# Fitting a minibinder to a YmaF protein

The surface we are covering is a patch of strands and loops on a YmaF family protein from Desulfosporosinus. It offers isoleucines and valines for hydrophobic contact, alongside positively charged lysine and arginine. Our binder, a helical protein of 64 residues, meets it mainly through its second and third helices.

The target, possibly one domain of the protein: MYYNSDILHVHKYCFPTTFDHGHSHRIIGVSSLGIRRGNTHVHCYRGITTVDNGHVHYYKGETGPAIHLPSGGHIHCYKGITTIEDRHRHAYEGTDYPSCP

The starting binder: LEEEFKESLKKVRGFSKDYQEVFKEYVSNLIEAAEKGKLSKKKFKKPAEYFLENLKEMAKEENQ

This is the structural model for those sequences.
């Protein structure tokens, strides 16, 4: 019972974008279920940023592989760029909240 | 703003705790933006609706 249950989970995430054009946004959401990649797994994600300076951006991507924590559980890295809105875009690089196993 | 927030929260009662928590945090950020003058009351509803629609799609995929 250990094989498919290892990826039947999601992660919450909440982290800022880069500061560009005098503002930034937060990226808040819940990932997809895990997607097996050899001896590890990743998650897909997509969403809409918080509002700042009167607009939002959209984002999507795939996380890095699981990074196991000494305390138990694991996290994933999120890295990418948003859509262009109001003639600019932001980059982001963050991690999610731990999930088990 | 408070009444719209409360009505929106009712729409996520059937979601798992994680989805409810992230929706609450997103709407809290909208309220903060409005208080800082970075978002008008007229524009509050659209971002919240778009975020909620995305959560519904993610929840469908989780159940498949």
């Amino acid at each position: 019972m250990y094989y498919n249950s290892d990826i039947l989970h999601v992660h919450k995430y909440c982290f800022p974008t880069t500061f560009d054009h005098g503002h930034s946004h937060r990226i808040i959401g819940v990932s997809s279920l895990g997607i097996r990649r050899g001896n590890t797994h990743v998650h897909c994600y997509r969403g809409i940023t918080t509002v700042d300076n009167g607009h939002v951006h959209y984002y999507k991507g795939e996380t890095g592989p699981a990074i196991h924590l000494p305390s138990g559980g694991h996290i994933h890295c999120y890295k990418g760029i948003t859509t262009i809105e109001d003639r600019h875009r932001h980059a982001y690089e963050g991690t999610d909240y731990p999930s088990c196993p | 703003l408070e009444e719209e927030f409360k009505e929106s929260l009712k729409k996520v009662r059937g979601f798992s705790k994680d989805y409810q928590e992230v929706f609450k945090e997103y709407v809290s950020n909208l309220i903060e933006a409005a208080e800082k003058g970075k978002l008008s009351k007229k524009k509050f509803k659209k971002p919240a609706e778009y975020f909620l629609e995305n959560l519904k799609e993610m929840a469908k995929e989780e159940n498949q």

Every structure here is predicted, and every verdict on binding is computed from those structures rather than measured. Mutations are always in the binder, and each step builds on the running best.

## Around the target's isoleucines and valines

We begin in helix 2. After Asp18 to Glu and Tyr26 to Thr, the binder is predicted to bind more loosely. Position 18 leaves target Lys12. Tyr26 lies against target Thr49 and Thr50 and hydrogen-bonds to the Thr49 backbone, whereas the small threonine meets only Ile48. The pose shifts, and we keep the starting design.

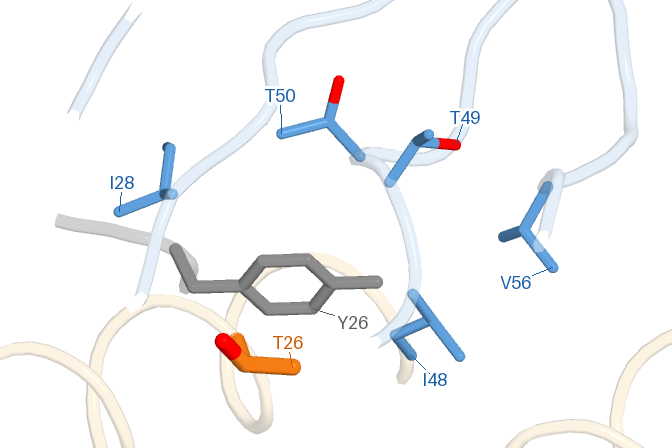
Tyr26 to Thr near target Ile48, Thr49 and Thr50, with the old side chain gray, the new one orange and the target blue. Only one of the repeated predictions is pictured each time, with dashes for its possible hydrogen bonds; the description keeps to bonds found in a majority of the models.

The variant with Leu30 to Ile and Ile31 to Tyr is a better predicted binder and becomes the running best. Neither new helix 2 residue holds a lasting contact with the target, although binder Tyr50 now meets target Tyr58. The contacts leave this gain largely unexplained.

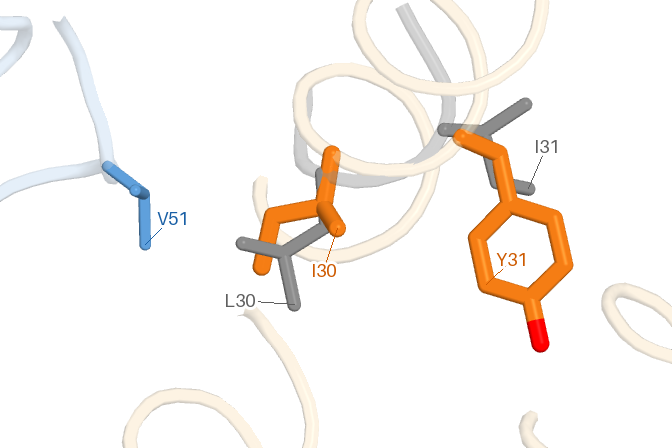
Leu30 to Ile and Ile31 to Tyr, with target Val51.

Next, Pro47 to Tyr and Asn54 to Ile, in helix 3: a predicted improvement, which we keep. The tyrosine retains proline's contacts with target Val51 and Val56 and adds Ile48. The isoleucine trades a hydrogen bond to the target's Arg46 backbone for contact with Arg46 and Gly47. Both plausibly bury more nonpolar surface, but we cannot divide the credit.

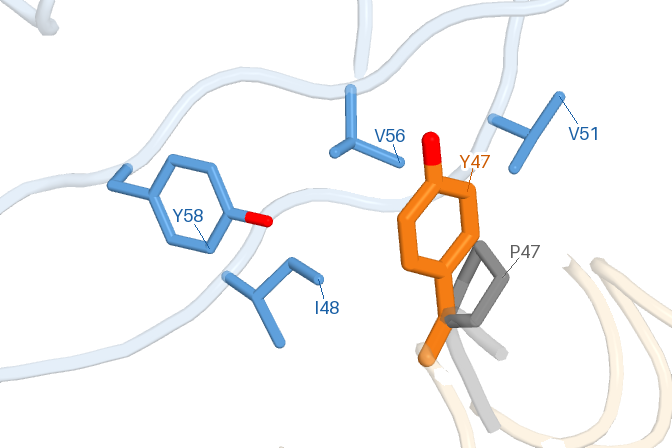
Pro47 to Tyr among target Ile48, Val51, Val56 and Tyr58.

After Glu25 to Asn and Glu61 to Gln, predicted binding is far weaker. Glu25, in helix 2, forms a salt bridge with target Arg26 and rests against Ile28. The short, polar asparagine loses the bridge and only grazes Ile28, while Gln61 eases away from target Leu33. We discard both.

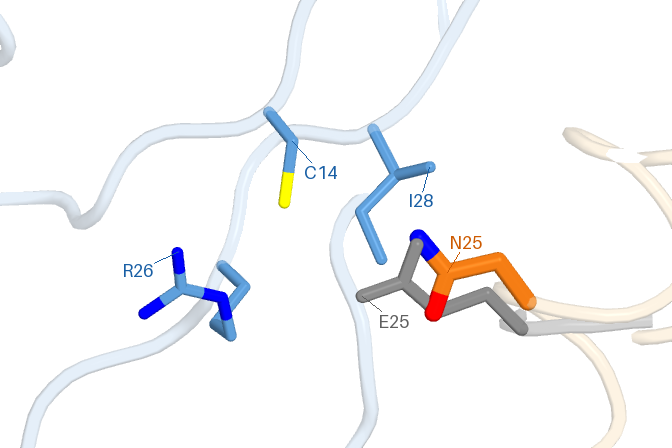
Glu25 to Asn beside target Cys14, Arg26 and Ile28.

With Phe51 to Pro and Glu62 to Asp, the variant is a far worse predicted binder than the running best. Phe51 covers target Ile28 and Ile48; proline reaches neither and may also distort helix 3. The shorter Asp62 keeps target Leu33 but loses Val10.

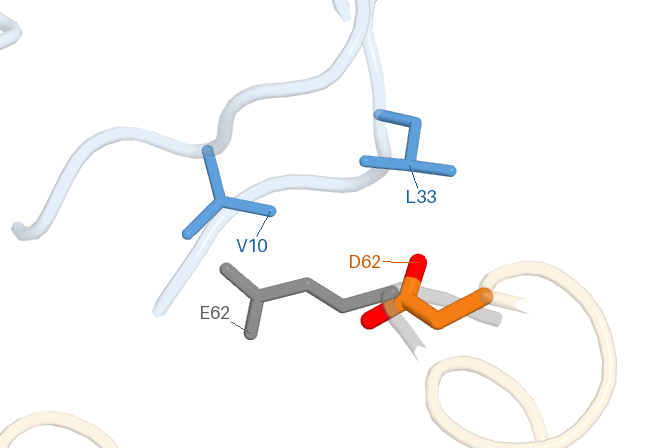
Glu62 to Asp, with target Val10 and Leu33.

Asn29 to Phe with Tyr50 to Phe: a large predicted impairment. Phe50 preserves the contacts with target Ile48 and Tyr58. Phe29, however, gives up asparagine's hydrogen bond to the target's Val51 backbone and leans onto Arg26 and Ile28. Binder Glu25 loses its salt bridge, so the ring may be crowding that corner.

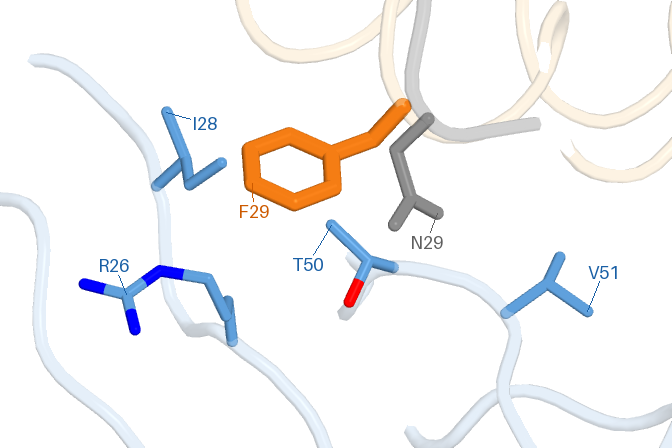
Asn29 to Phe near target Arg26, Ile28, Thr50 and Val51.

## Along the target's charged residues and neighboring loops

After Tyr47 to Phe and Glu57 to Lys, the binder is expected to bind as before, so the running best stays. Phenylalanine meets the same target Ile48, Val51 and Val56, suggesting that the hydroxyl is dispensable. Lys57 replaces a salt bridge to target Arg46 with a nearby like charge, yet the pair shows no net cost.

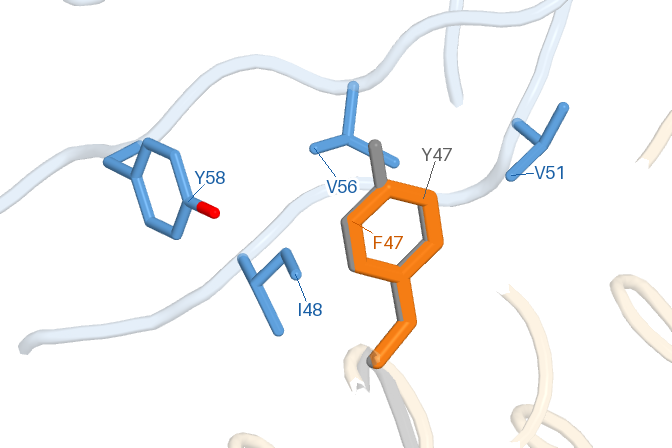
Tyr47 to Phe among target Ile48, Val51, Val56 and Tyr58.

The variant with Met58 to Gln and Glu62 to Lys, late in helix 3, is predicted to match the running best and is set aside. Position 58 moves from target Ser32 to Val30, hydrogen-bonding to its backbone. Lys62 loses target Val10 and only brushes Leu33. The changes may offset each other, or simply matter little.

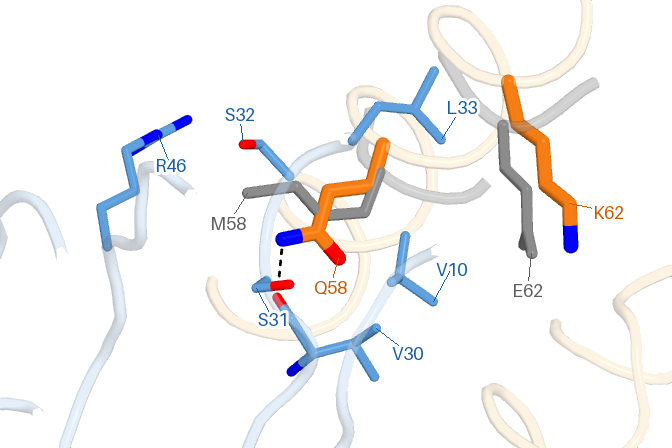
Met58 to Gln and Glu62 to Lys near target Val10, Val30, Ser32 and Leu33.

Tyr19 to Lys with Glu61 to Tyr: a predicted wash, also set aside. Lys19 has little hold on target Val30, and Tyr61 leaves Leu33, which binder Ala59 picks up. These peripheral contacts seem negotiable.

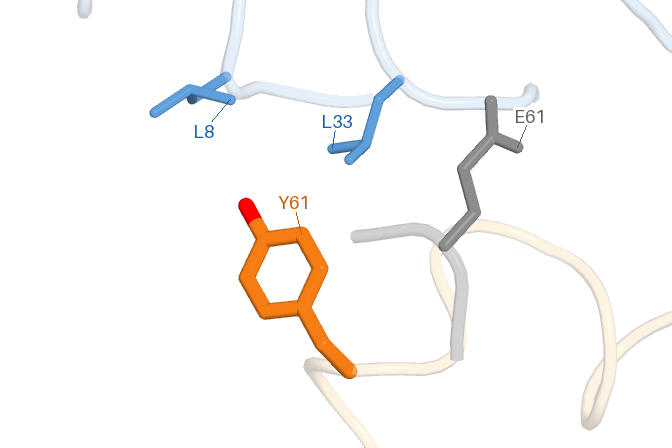
Glu61 to Tyr near target Leu8 and Leu33, with the old binder overlaid on the new pose.

After Glu21 to Trp and Met58 to Trp, the binder is predicted to bind more loosely. Trp21 lies against target Lys12 and Cys14 but cannot make glutamate's salt bridge to Lys12. Trp58 moves onto target Gly29 and Val30. Binder Tyr26 meanwhile loses target Thr49, so the bulky rings may be unseating helix 2.

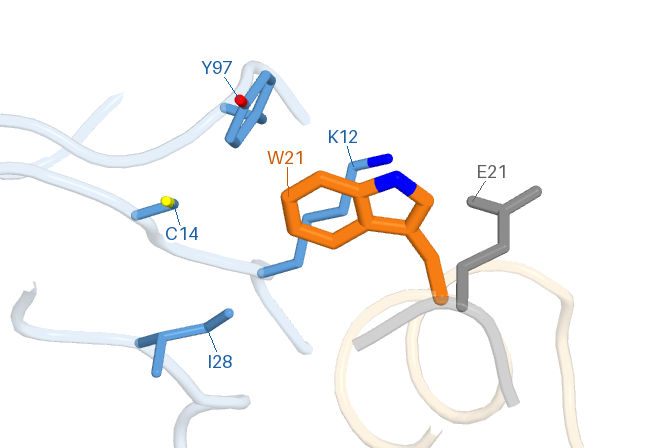
Glu21 to Trp near target Lys12, Cys14 and Ile28.

The variant with Glu25 to Lys and Leu55 to Ile is a far worse predicted binder. Lys25 loses both target Arg26 and Ile28, and Ile55, in helix 3, loses a faint touch on Val30. Repulsion between the lysine and Arg26 is a plausible contributor.

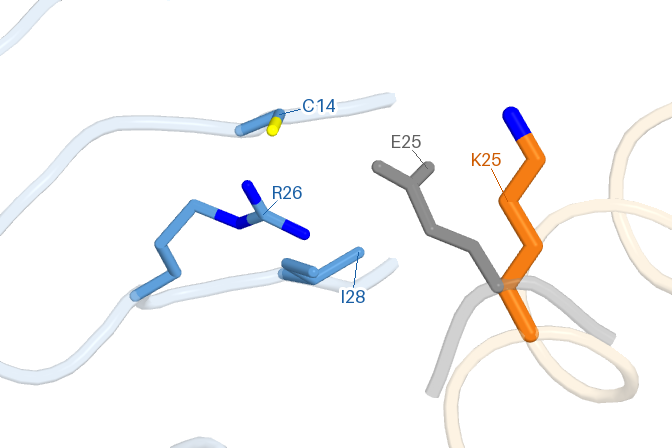
Glu25 to Lys beside target Cys14, Arg26 and Ile28.

Now Glu25 to Arg, Tyr26 to Asn, Tyr50 to Ala and Met58 to Trp together: a predicted impairment. Arg25 keeps target Ile28 but faces Arg26 with a like charge. Asn26 and Ala50 both lose target Ile48, and Asn26 also leaves Thr49 and Thr50. New hydrogen bonds to the target backbone, from Asn26 to Ile28 and from Trp58 to Val30 and Arg46, apparently cannot compensate.

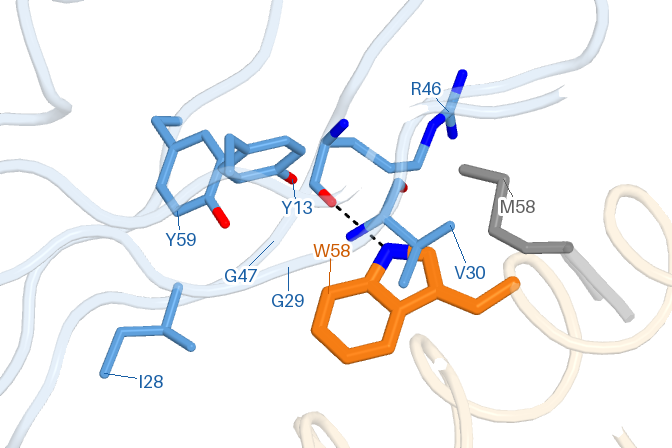
Met58 to Trp near target Gly29, Val30 and Arg46.

## The target's Val51 loop and the adjoining strands

After Ser8 to Tyr and Leu39 to Ile, the binder is predicted to bind tighter, and this becomes the running best. Tyr8, in helix 1, stays off the target. Ile39, in a binder loop, keeps target Val51 and adds Gly54. Its branched shape may fit better, though an indirect effect of Tyr8 is possible.

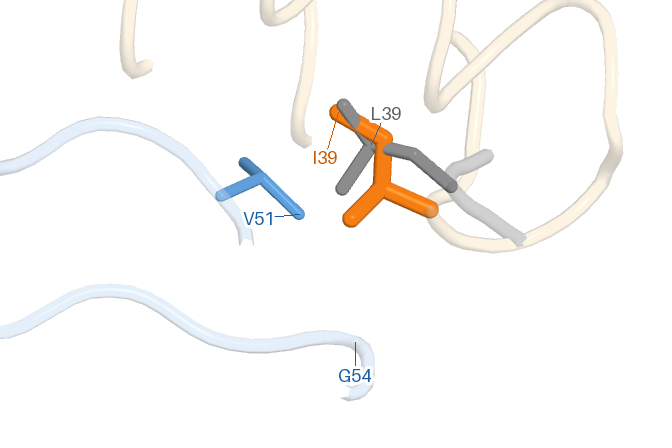
Leu39 to Ile, with target Val51 and Gly54.

The variant with Ile30 to Arg and Glu62 to Asp is a far worse predicted binder, with no reliable placement on the target. In the running best, Ile30 touches target Val51, and Glu62 touches Val10 and Leu33. Arginine may suit that hydrophobic spot poorly, but Asp62 has also appeared in an earlier large loss.

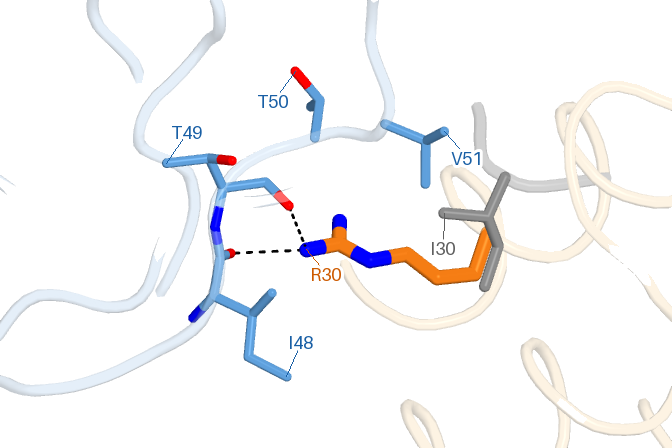
Ile30 to Arg, with target Ile48, Thr49, Thr50 and Val51.

Tyr26 to Ala with Tyr47 to Phe: a large predicted impairment. Alanine loses all of tyrosine's contacts with target Ile48, Thr49 and Thr50, and Phe47 slips off Val51. Since Phe47 was tolerated earlier, the missing ring at 26 is the likelier cause.

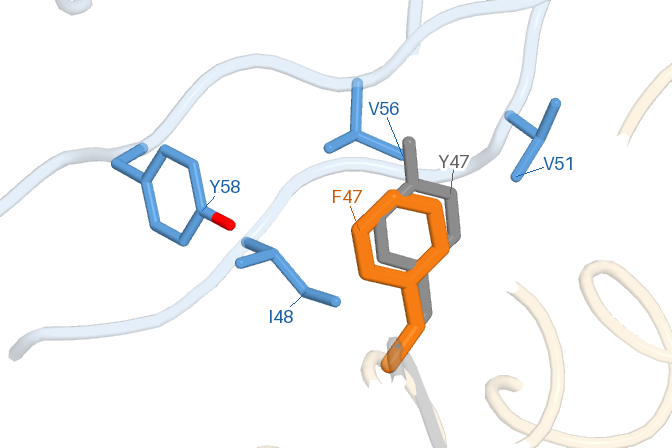
Tyr47 to Phe near target Ile48, Val51, Val56 and Tyr58.

After Glu25 to Ile and Tyr47 to Phe, the binder is expected to bind as before, and we keep neither. Phe47 holds tyrosine's contacts. Ile25 only skims target Arg26 and Ile28, while binder Val22 gains Ile28. So the salt bridge appears replaceable, perhaps when nonpolar contact makes up for it.

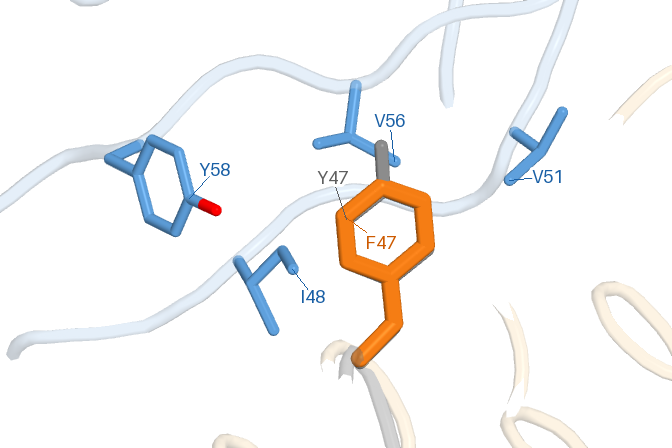
Tyr47 to Phe against target Ile48, Val51 and Val56.

The variant with Tyr26 to Asn and Asn29 to Tyr is a far worse predicted binder. Asn26 abandons target Ile48, Thr49 and Thr50 for Ile28. Tyr29 hydrogen-bonds to target Arg26, but its bond to the Val51 backbone goes, as does binder Glu25's salt bridge. A ring here seemingly cannot replace the one at 26.

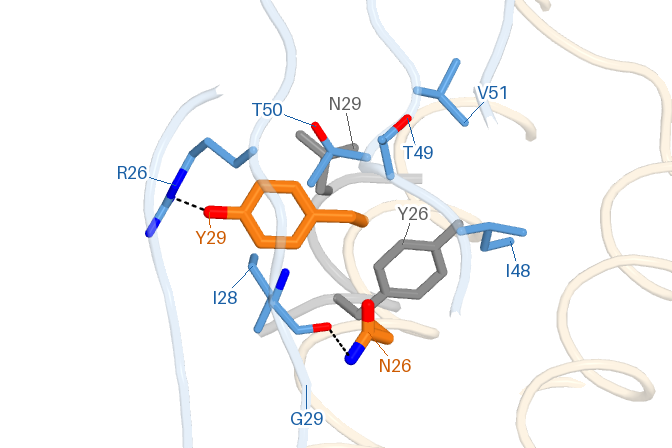
Tyr26 to Asn and Asn29 to Tyr near target Arg26, Ile28, Thr49 and Thr50.

Asp18 to Pro, Tyr19 to Leu, Ala33 to Ser and Met58 to Ile: a predicted improvement, which we keep. Pro18 gives up a salt bridge to target Lys12 but still touches it and adds Val10. Leu19 retains target Val30, Ser33 retains Val51, and Ile58 moves from Ser31 and Ser32 onto Val30. Binder Tyr50 gains a hydrogen bond to target Arg46. Better nonpolar cover of the valines may explain the gain, though no mutation is isolated.

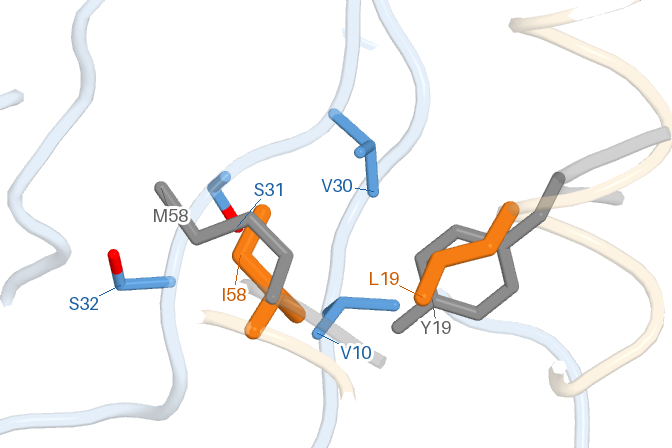
Met58 to Ile and Tyr19 to Leu near target Val10, Val30, Ser31 and Ser32.

## What this surface asks of a binder

That design is the overall best, with a confidently modelled interface and far better predicted binding than the start.

Its sequence: LEEEFKEYLKKVRGFSKPLQEVFKEYVSNIYESAEKGKISKKKFKKYAEYFLEILKEIAKEENQ

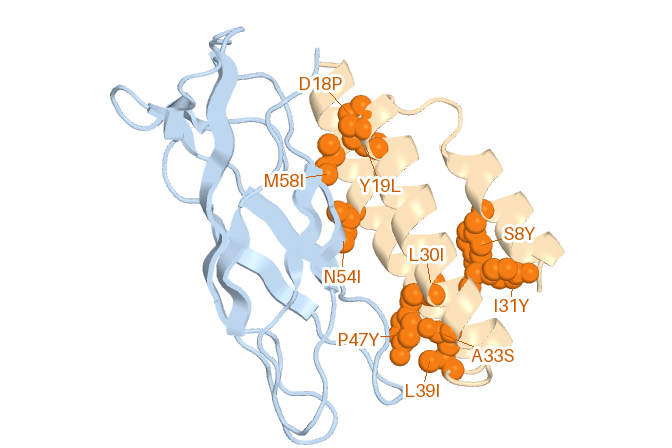
The final complex, with the target pale blue, the binder pale orange and side chains that differ from the start as orange spheres.

The predictions favor an aromatic center: binder Tyr26, Tyr47, Tyr50 and Phe51 around target Ile48. Every replacement of Tyr26 comes in a losing variant, while position 47 can accept phenylalanine. Around that center, they favor compact nonpolar side chains: binder Pro18 by target Val10, Leu19, Val22 and Ile58 on Val30, Ile39 on Val51, and Ile54 by Arg46 and Gly47.

At the edges, binder Glu21 and Glu25 pair with target Lys12 and Arg26, although isoleucine is tolerated at 25. Glu57 and Glu61 seem more forgiving.

Because the mutations come in groups, the warnings are inferences. The predictions disfavor a small residue at binder position 26, asparagine or a positive charge at 25, rings at 29, tryptophan at 21 or 58, arginine at 30, proline at 51 and aspartate at 62.